User: My target is an acyl carrier protein from Streptomyces, and my binder is an antibody Fv.

Target: MFRRNKIESKNESNGESASEAGPVTEEAIRGWMVDYLQNKLSVDPSQVDTTRSFEDYGLDSRAGIQMCGKLEKFVELRLSPALLYEHSSIDAVATHLGQRLSEESSH

Starting design: VH: QITLKESGPTLVKPTQTLTLTCTVSGFSLTLHKVHWIRQPPGKALEWLGVIRVYGPNSYNAAFMSRLTITKDNSKNQVVLTMNNMDPVDTATYYCARQHPKSGAAAYWGQGTLVTVSS VL: DIQMTQSPSSLSASVGDRVTITCKASQDIDDELAWYQQKPGKAPKLLIYDASSRQTGVPDRFSGSGYGTDFTFTISSLQPEDIATYFCQQYDSLPYTFGQGTKLEIK

Predicted complex (target, then binder):
Amino acid sequence: MFRRNKIESKNESNGESASEAGPVTEEAIRGWMVDYLQNKLSVDPSQVDTTRSFEDYGLDSRAGIQMCGKLEKFVELRLSPALLYEHSSIDAVATHLGQRLSEESSH
Amino acid sequence: QITLKESGPTLVKPTQTLTLTCTVSGFSLTLHKVHWIRQPPGKALEWLGVIRVYGPNSYNAAFMSRLTITKDNSKNQVVLTMNNMDPVDTATYYCARQHPKSGAAAYWGQGTLVTVSS
Amino acid sequence: DIQMTQSPSSLSASVGDRVTITCKASQDIDDELAWYQQKPGKAPKLLIYDASSRQTGVPDRFSGSGYGTDFTFTISSLQPEDIATYFCQQYDSLPYTFGQGTKLEIK
């Protein structure tokens, strides 16, 4: 969970405590969502594509609500139940929430 | 065949930096996550961190100030660097690949014992 | 951090016996729990993932159950080669954490 060896600095968010080492970023959110698909929805790693719609993964409304609830805890923001309809891919959600987190932390 | 093998020094002096290399084969680091986990003699396993396919690494907060994990996809290597070693860091260090559809660690290296003493 | 409390810490049983080991999580981890076998001087071997799914190649005498906080690992008919230490691990939240282990011996 979380991206650290890429272009981003180490532990910019997440090990839980990764948020202690750095902010939750768009890249951290993307990584979290990929992990969720693999771990909770049992999506094969070779089939994960961050541009692919949640509907194409077969994500039903119950699974989507559950994912939003867990994501809400990760980003520490109140999230709309409609989030995955309004932003239908991992990339779209990560970009949207990354922007929100940047705006909220800037006061 | 999926294999992981830890290599590096077996004896390190206090305050020195440990560097361990996990060499993998049979899978791509562009598709699978690798964890570092250690086991002090006679004690429970301790999770150290993970290198991901997407997104930044995650580290156990207890070690985060002195721990770095990197990878080289083309060399099939994941590298653990831990600064300021102390005798309490004496442990067998493992790298492990995550299960393809779960967070469990499905494939483990044989481990390497690192002893920290003067 | 999520504490994994495993019991018993050790047990002794006869070949053919049914063996039961429990693992309790300090908070709800859904089914994000694995069971490992570790023989002296060897790396852990994954037996059960997602609380109840048997890893490929693992004999069907090994099983797991549970959801939430209370988990059970069972060996239906103990074999001599099952002498080992058994560990649970949660992967719901970082840092991932392990139980202290149960040392299993044959009478």
């Amino acid at each position: 969970m979380f991206r650290r060896n890429k272009i981003e600095s180490k532990n910019e968010s997440n090990g839980e405590s990764a948020s202690e080492a750095g902010p939750v970023t768009e890249e951290a959110i993307r990584g979290w969502m990929v992990d969720y698909l693999q771990n909770k929805l049992s999506v094969d790693p070779s089939q994960v594509d961050t541009t692919r719609s949640f509907e194409d993964y077969g994500l039903d409304s119950r699974a989507g609500i559950q994912m939003c609830g867990k994501l809400e805890k990760f980003v520490e923001l109140r999230l709309s139940p409609a989030l995955l309809y309004e932003h239908s891919s991992i990339d779209a959600v990560a970009t949207h929430l990354g922007q929100r987190l940047s705006e909220e932390s800037s006061h | 065949q999926i294999t992981l093998k830890e290599s590096g020094p077996t004896l390190v002096k206090p305050t020195q930096t440990l560097t361990l290399t996990c060499t993998v084969s049979g899978f791509s680091l562009t598709l699978h996550k690798v964890h570092w986990i250690r086991q002090p003699p006679g004690k429970a396993l301790e999770w150290l961190g993970v290198i991901r396919v997407y997104g930044p690494n995650s580290y156990n907060a207890a070690f985060m100030s002195r721990l770095t994990i990197t990878k080289d996809n083309s060399k099939n290597q994941v590298v653990l660097t831990m600064n300021n070693m102390d005798p309490v860091d004496t442990a067998t260090y493992y790298c492990a690949r995550q299960h393809p559809k779960s967070g469990a660690a499905a494939y483990w290296g044989q481990g390497t014992l690192v002893t920290v003493s003067s | 951090d999520i504490q994994m409390t495993q019991s018993p810490s050790s047990l002794s049983a006869s070949v053919g016996d049914r063996v039961t080991i429990t693992c309790k999580a300090s908070q709800d981890i859904d089914d994000e729990l694995a069971w490992y076998q570790q023989k002296p001087g060897k790396a852990p071997k994954l037996l059960i993932y997602d609380a109840s799914s048997r890893q490929t190649g693992v004999p069907d005498r090994f099983s797991g159950s549970g959801y939430g906080t209370d988990f059970t690992f069972t060996i239906s008919s103990l074999q001599p080669e099952d002498i080992a230490t058994y560990f649970c691990q949660q992967y719901d939240s970082l840092p991932y954490t392990f139980g202290q282990g149960t040392k299993l011996e044959i009478k």

How does this design sit on the target?

Expert: Every structure and outcome here is computed, not measured. Numbering is sequential along each chain; H: and L: mark the binder's heavy and light chains, and unprefixed residues are the target's.

H:Lys33 and H:Arg52 form salt bridges with Asp35 on a target helix. L:Asp30, L:Glu32 and L:Asp92 pair with Lys40, and both aspartates also reach Lys70. H:Tyr54 rests against Val34 and Thr50, while CDR-H3 hydrogen-bonds to Gln38 and Asn39 and lies along the loop from Ser42 to Pro45.

User: What does H:p.Leu31Ile do in the first round?

Expert: H:Leu31, in CDR-H1, only grazes Pro45 and Ser46. The mutation brings a predicted gain and gives us the working design. Isoleucine packs against both residues, probably because branching nearer the backbone puts its bulk within their reach. The pose shifts too: H:Lys33 gains a hydrogen bond to Gln38, while H:His99 and H:Pro100 lose their backbone bonds to it and H:Lys101 leaves Asp44.

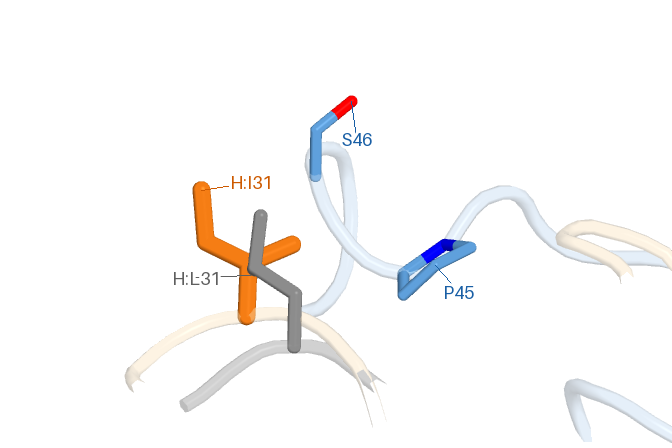
H:p.Leu31Ile, with the old side chain in gray, the new in orange, and target Pro45 and Ser46 in blue. Here and below, any dashes link polar atoms that lie close in one sampled model; the text goes by what most predictions agree on, which may be fewer bonds.

User: What about H:p.Gly103Asp with L:p.Tyr91Phe?

Expert: H:Gly103 in CDR-H3 and L:Tyr91 in CDR-L3 both brush Asn39. The pair badly underperforms the working design in silico and is dropped. No reliable pose emerges. Aspartate may crowd a tight spot, or the tyrosine hydroxyl may be missed; this round cannot separate them.

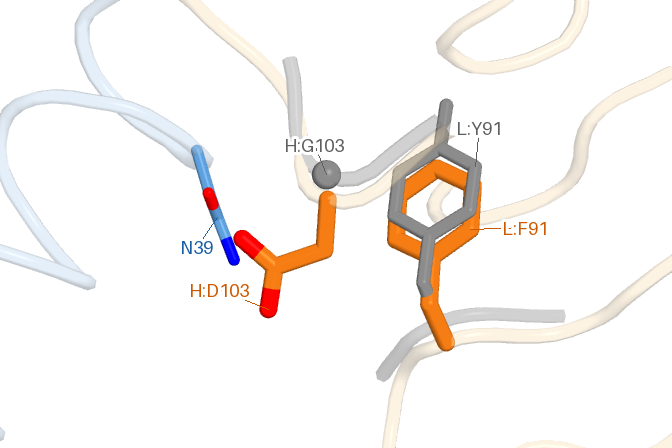
H:p.Gly103Asp and L:p.Tyr91Phe, overlaid on the earlier pose beside target Asn39.

User: And H:p.Tyr54Glu?

Expert: In the working design, this CDR-H2 tyrosine lies against Arg30, Val34, Val48 and Thr50. Glutamate is expected to reduce affinity sharply, so tyrosine stays. The variant cannot be placed with confidence. A broad ring can cover the two valines, whereas a carboxylate would likely pay heavily for shedding water there.

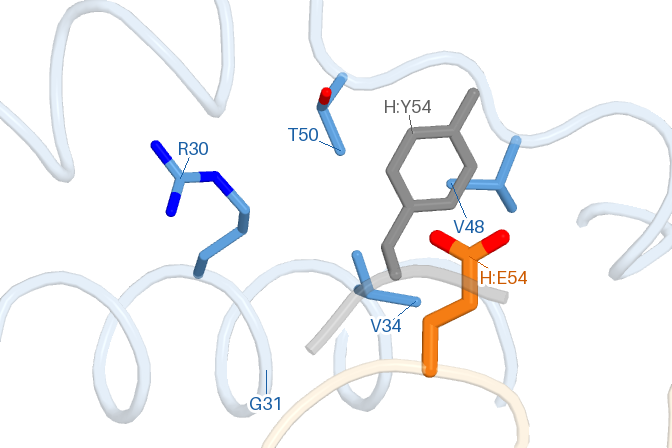
H:p.Tyr54Glu among target Arg30, Gly31, Val34, Val48 and Thr50.

User: How do H:p.Gly55Asn and L:p.Tyr96Asn fare together?

Expert: H:Gly55 in CDR-H2 lightly touches Glu27 and Gly31, as L:Tyr96 in CDR-L3 does Asn39. The predicted loss is large, and neither is kept. With the binding geometry uncertain, added bulk against the target helix and removal of an aromatic ring are both plausible causes.

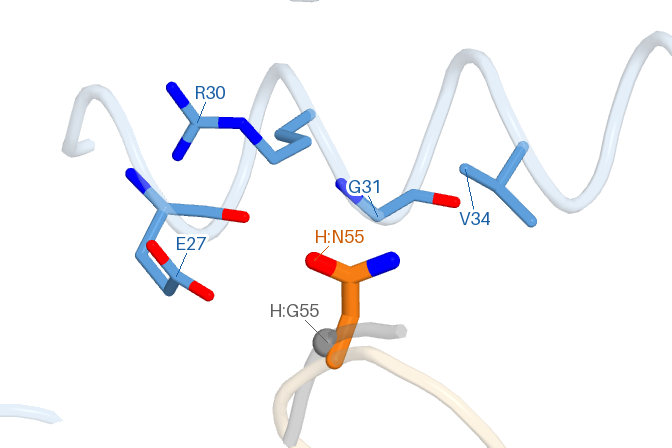
H:p.Gly55Asn near target Glu27, Arg30, Gly31 and Val34.

User: What happens with H:p.Gly103Asn alone?

Expert: This again replaces the glycine bordering Asn39. The modelled interface deteriorates severely, leaving no dependable pose, and glycine remains. Even a neutral side chain is costly by itself, which suggests the position needs glycine's small size or backbone freedom.

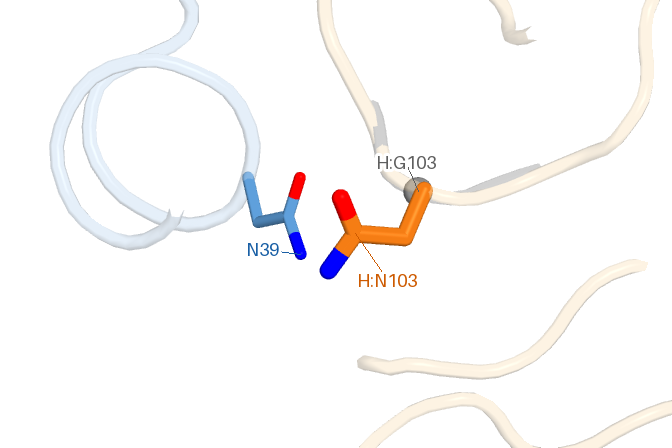
H:p.Gly103Asn, superimposed on the earlier pose near target Asn39.

User: What does H:p.Arg52Tyr change?

Expert: H:Arg52, in CDR-H2, makes a salt bridge with Asp35. Tyrosine gives a steep predicted loss and is discarded. Its contacts are unresolved, but a neutral ring presumably cannot replace the attraction between opposite charges.

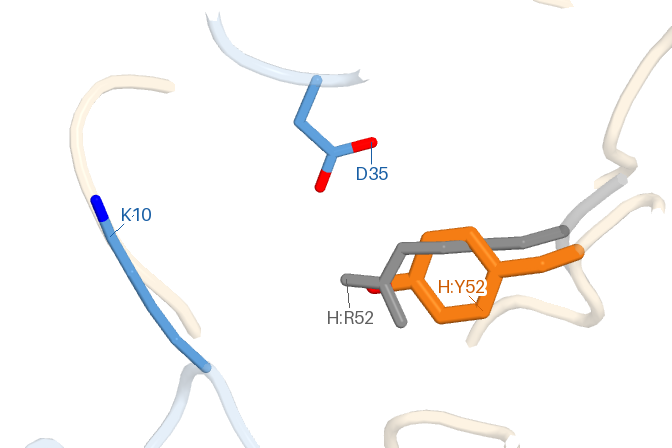
H:p.Arg52Tyr, laid over the earlier pose with target Lys10 and Asp35.

User: And H:p.Arg52Asn?

Expert: Here the arginine paired with Asp35 becomes a small amide. It underperforms by a wide margin in silico, without a convincing pose, so arginine stays. Asparagine can donate hydrogen bonds, but probably lacks both the reach and the charge needed.

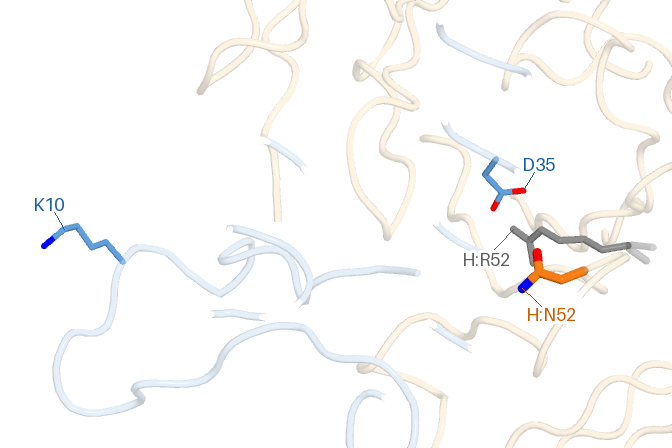
H:p.Arg52Asn with target Lys10 and Asp35.

User: What comes of H:p.Lys101Ser plus H:p.Gly103Gln?

Expert: H:Lys101 rests on Ser42 and makes a backbone hydrogen bond with it, while H:Gly103 skims Asn39. Together the mutations are expected to reduce affinity greatly and are set aside. The complex is poorly defined. Losing glycine may be enough, given the result with asparagine, so serine's own effect is unknown.

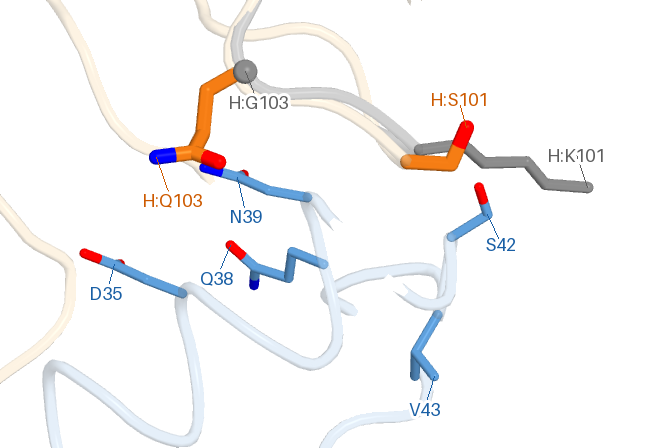
H:p.Lys101Ser and H:p.Gly103Gln, overlaid on the earlier pose with target Asp35, Gln38, Asn39, Ser42 and Val43.

User: How about H:p.Arg52Glu?

Expert: This reverses the charge on Asp35's salt-bridge partner. A large predicted loss follows, and the working design stands. There is no trustworthy pose to inspect, but glutamate would forfeit the ion pair and might also repel the aspartate.

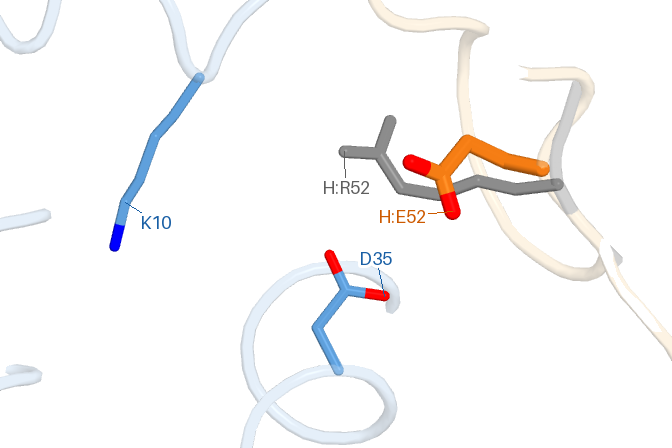
H:p.Arg52Glu, placed on the earlier pose beside target Lys10 and Asp35.

User: What do H:p.Gly55Glu and L:p.Leu94Gly do?

Expert: H:Gly55 sits at the edge of Glu27 and Gly31, and L:Leu94 in CDR-L3 just reaches Ser9 and Lys10. The modelled interface deteriorates greatly, with no settled arrangement, and both are dropped. Glutamate could crowd the helix or repel Glu27, while a new glycine could loosen CDR-L3.

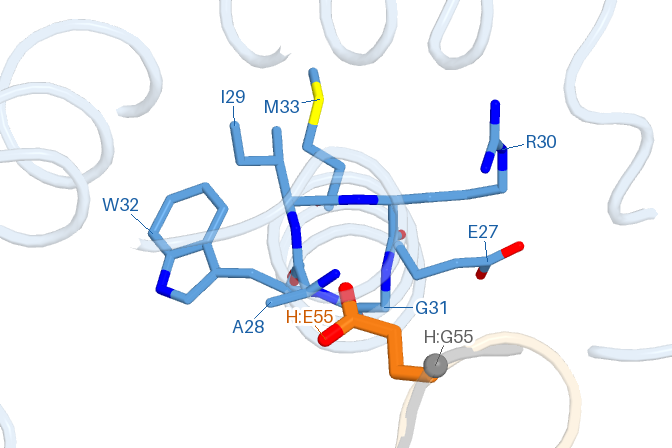
H:p.Gly55Glu, superimposed on the earlier pose along target Glu27 through Met33.

User: And L:p.Ser93Arg?

Expert: This CDR-L3 serine has only a glancing contact with Lys10. Arginine heavily underperforms in silico and is not kept. No firm pose results, and so faint an original contact does not explain the loss, though bulk or repulsion from Lys10 might contribute.

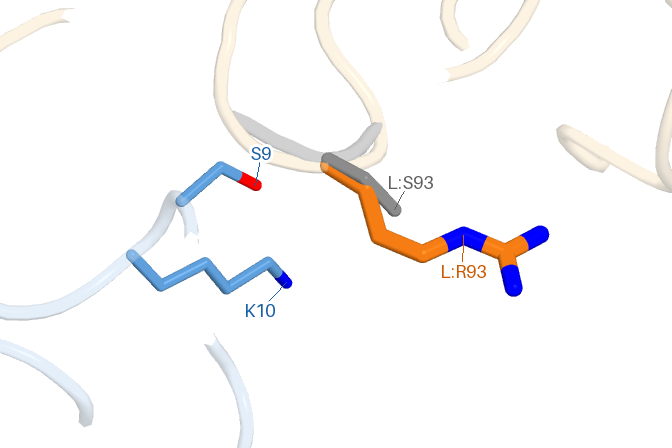
L:p.Ser93Arg, laid over the earlier pose near target Ser9 and Lys10.

User: What about H:p.Pro100Ser?

Expert: H:Pro100 in CDR-H3 leans on Pro45. Serine is expected to enhance affinity and joins the working design. The pose shifts, exchanging that packing for backbone hydrogen bonds to Gln38 from H:Ser100 and H:His99. Removing proline's ring may free the loop to settle more favorably.

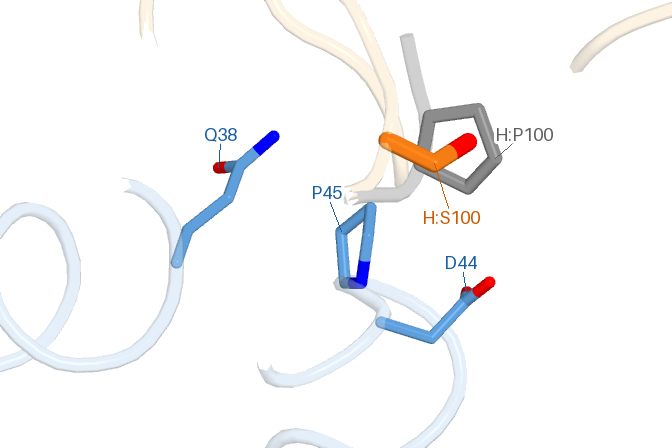
H:p.Pro100Ser with target Gln38, Asp44 and Pro45.

User: How does H:p.Gly55Tyr fare?

Expert: The glycine that grazes Glu27 and Gly31 now changes alone. The result is a major predicted loss, with no credible pose, so glycine is retained. All three variants replacing it fare poorly, consistent with too little room beside the helix or a turn that requires glycine.

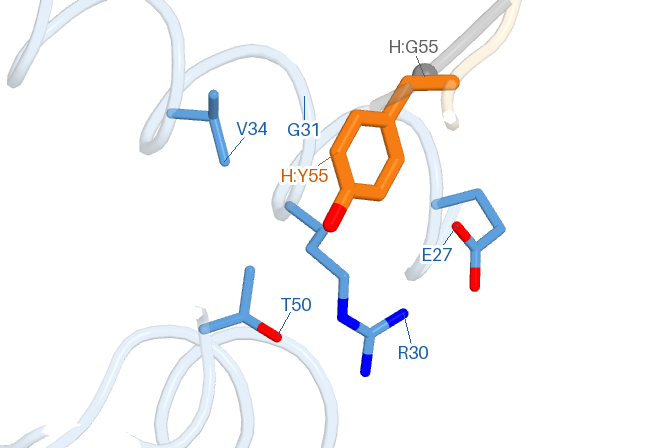
H:p.Gly55Tyr near target Glu27, Arg30, Gly31, Val34 and Thr50.

User: What follows from H:p.Lys101Ala with H:p.Ser102Gln?

Expert: H:Lys101 has its packing and backbone bond with Ser42, and H:Ser102 lightly meets Gln38 and Asn39. The modelled interface deteriorates sharply, and neither carries forward. The binder's placement is uncertain. Alanine may give up useful packing, or glutamine may crowd the helix; neither effect is isolated.

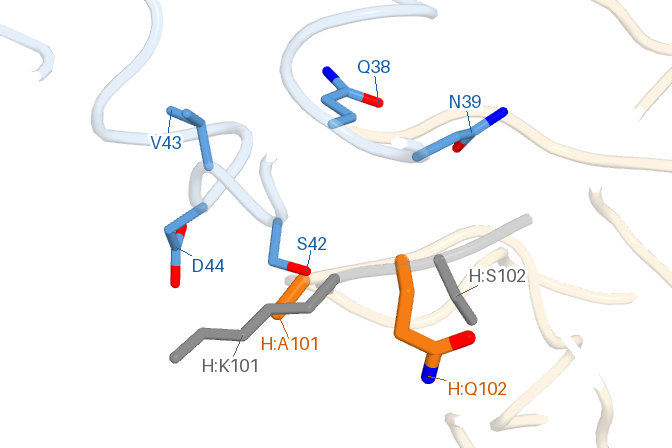
H:p.Lys101Ala and H:p.Ser102Gln with target Gln38, Asn39, Ser42, Val43 and Asp44.

User: And H:p.Arg52Trp?

Expert: The arginine bridging to Asp35 becomes a bulky aromatic residue. This is expected to reduce affinity substantially, and arginine stays. Again no clear pose forms. Tyrosine, asparagine, glutamate and tryptophan differ widely but all lack a positive charge, pointing to the salt bridge as the likely requirement.

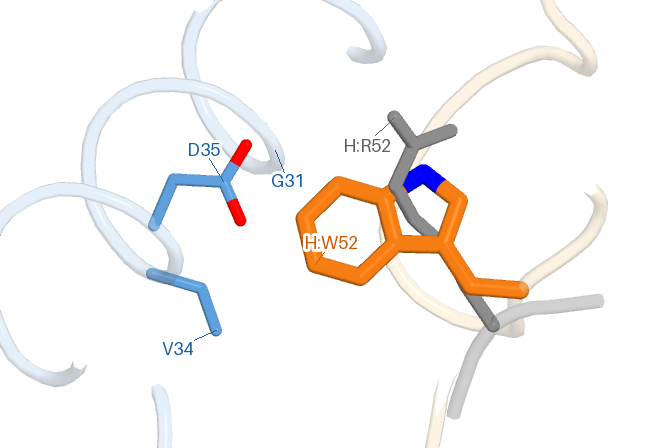
H:p.Arg52Trp beside target Gly31, Val34 and Asp35.

User: What do H:p.Ser100His and L:p.Asp50His do together?

Expert: H:Ser100 makes a backbone hydrogen bond with Gln38, while L:Asp50 in CDR-L2 scarcely contacts Asn39 and Ser42. The pair far outperforms the working design in silico, and both are kept.

In a shifted pose, H:His100 lies against Asp44 and Pro45, and L:His50 hydrogen-bonds to Ser42 and the backbone of Asn39. H:Tyr54 picks up packing with Val48, while H:His99 loses its backbone bond to Gln38 and L:Asp92 its salt bridge to Lys40. Histidine offers both a flat surface and hydrogen-bonding nitrogens, which may suit this largely polar stretch, but neither mutation can take the credit alone.

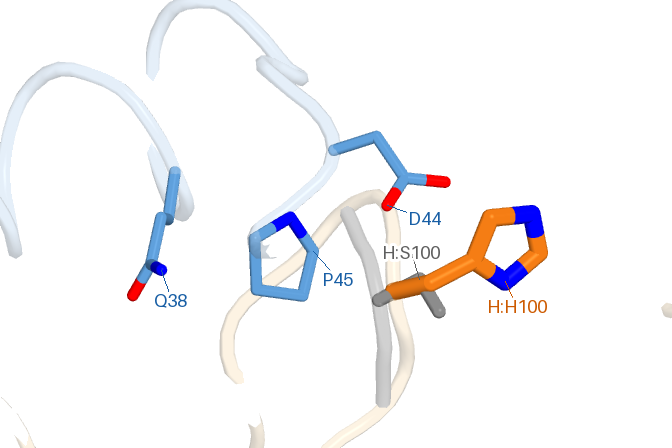
H:p.Ser100His with target Gln38, Asp44 and Pro45.

User: Which design is best overall?

Expert: The one carrying H:p.Leu31Ile, H:p.Pro100His and L:p.Asp50His relative to the start. It shows a large predicted gain over the starting design, and its interface is modelled with confidence.

Final design: VH: QITLKESGPTLVKPTQTLTLTCTVSGFSLTIHKVHWIRQPPGKALEWLGVIRVYGPNSYNAAFMSRLTITKDNSKNQVVLTMNNMDPVDTATYYCARQHHKSGAAAYWGQGTLVTVSS VL: DIQMTQSPSSLSASVGDRVTITCKASQDIDDELAWYQQKPGKAPKLLIYHASSRQTGVPDRFSGSGYGTDFTFTISSLQPEDIATYFCQQYDSLPYTFGQGTKLEIK

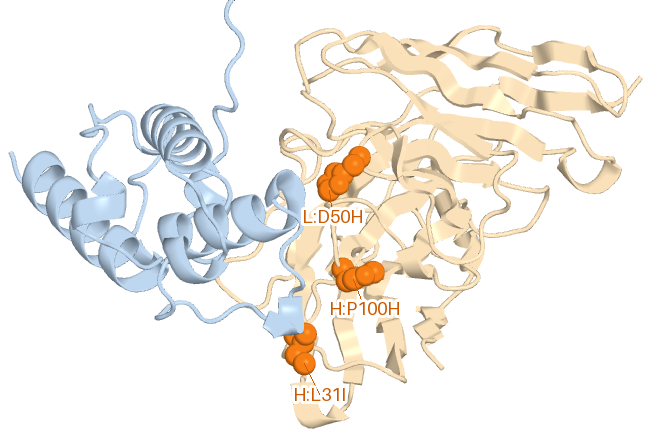
The whole final complex, with the target in pale blue, the binder in pale orange and side chains that differ from the start as orange spheres.

User: What does this target want from a binder?

Expert: The predictions favor matched charges: positive H:Arg52 and H:Lys33 facing Asp35, acidic L:Asp30 and L:Glu32 facing Lys40, and L:Asp30 also reaching Lys70. They favor an aromatic H:Tyr54 over Val34 and Val48, and a branched H:Ile31 against Pro45 and Ser46.

Where the target helix runs into its loop, they favor H:His100 for packing together with L:His50 for hydrogen bonding. Polar partners complete that patch, with H:Gln98 and L:Tyr96 bonding to Asn39 and H:Lys101 keeping its backbone bond with Ser42.

They argue against removing the positive charge of H:Arg52, trading H:Tyr54 for an acid, placing arginine at L:Ser93, or adding side chains at H:Gly55 and H:Gly103. In these models, a residue that hardly contacts the target is not necessarily free to change.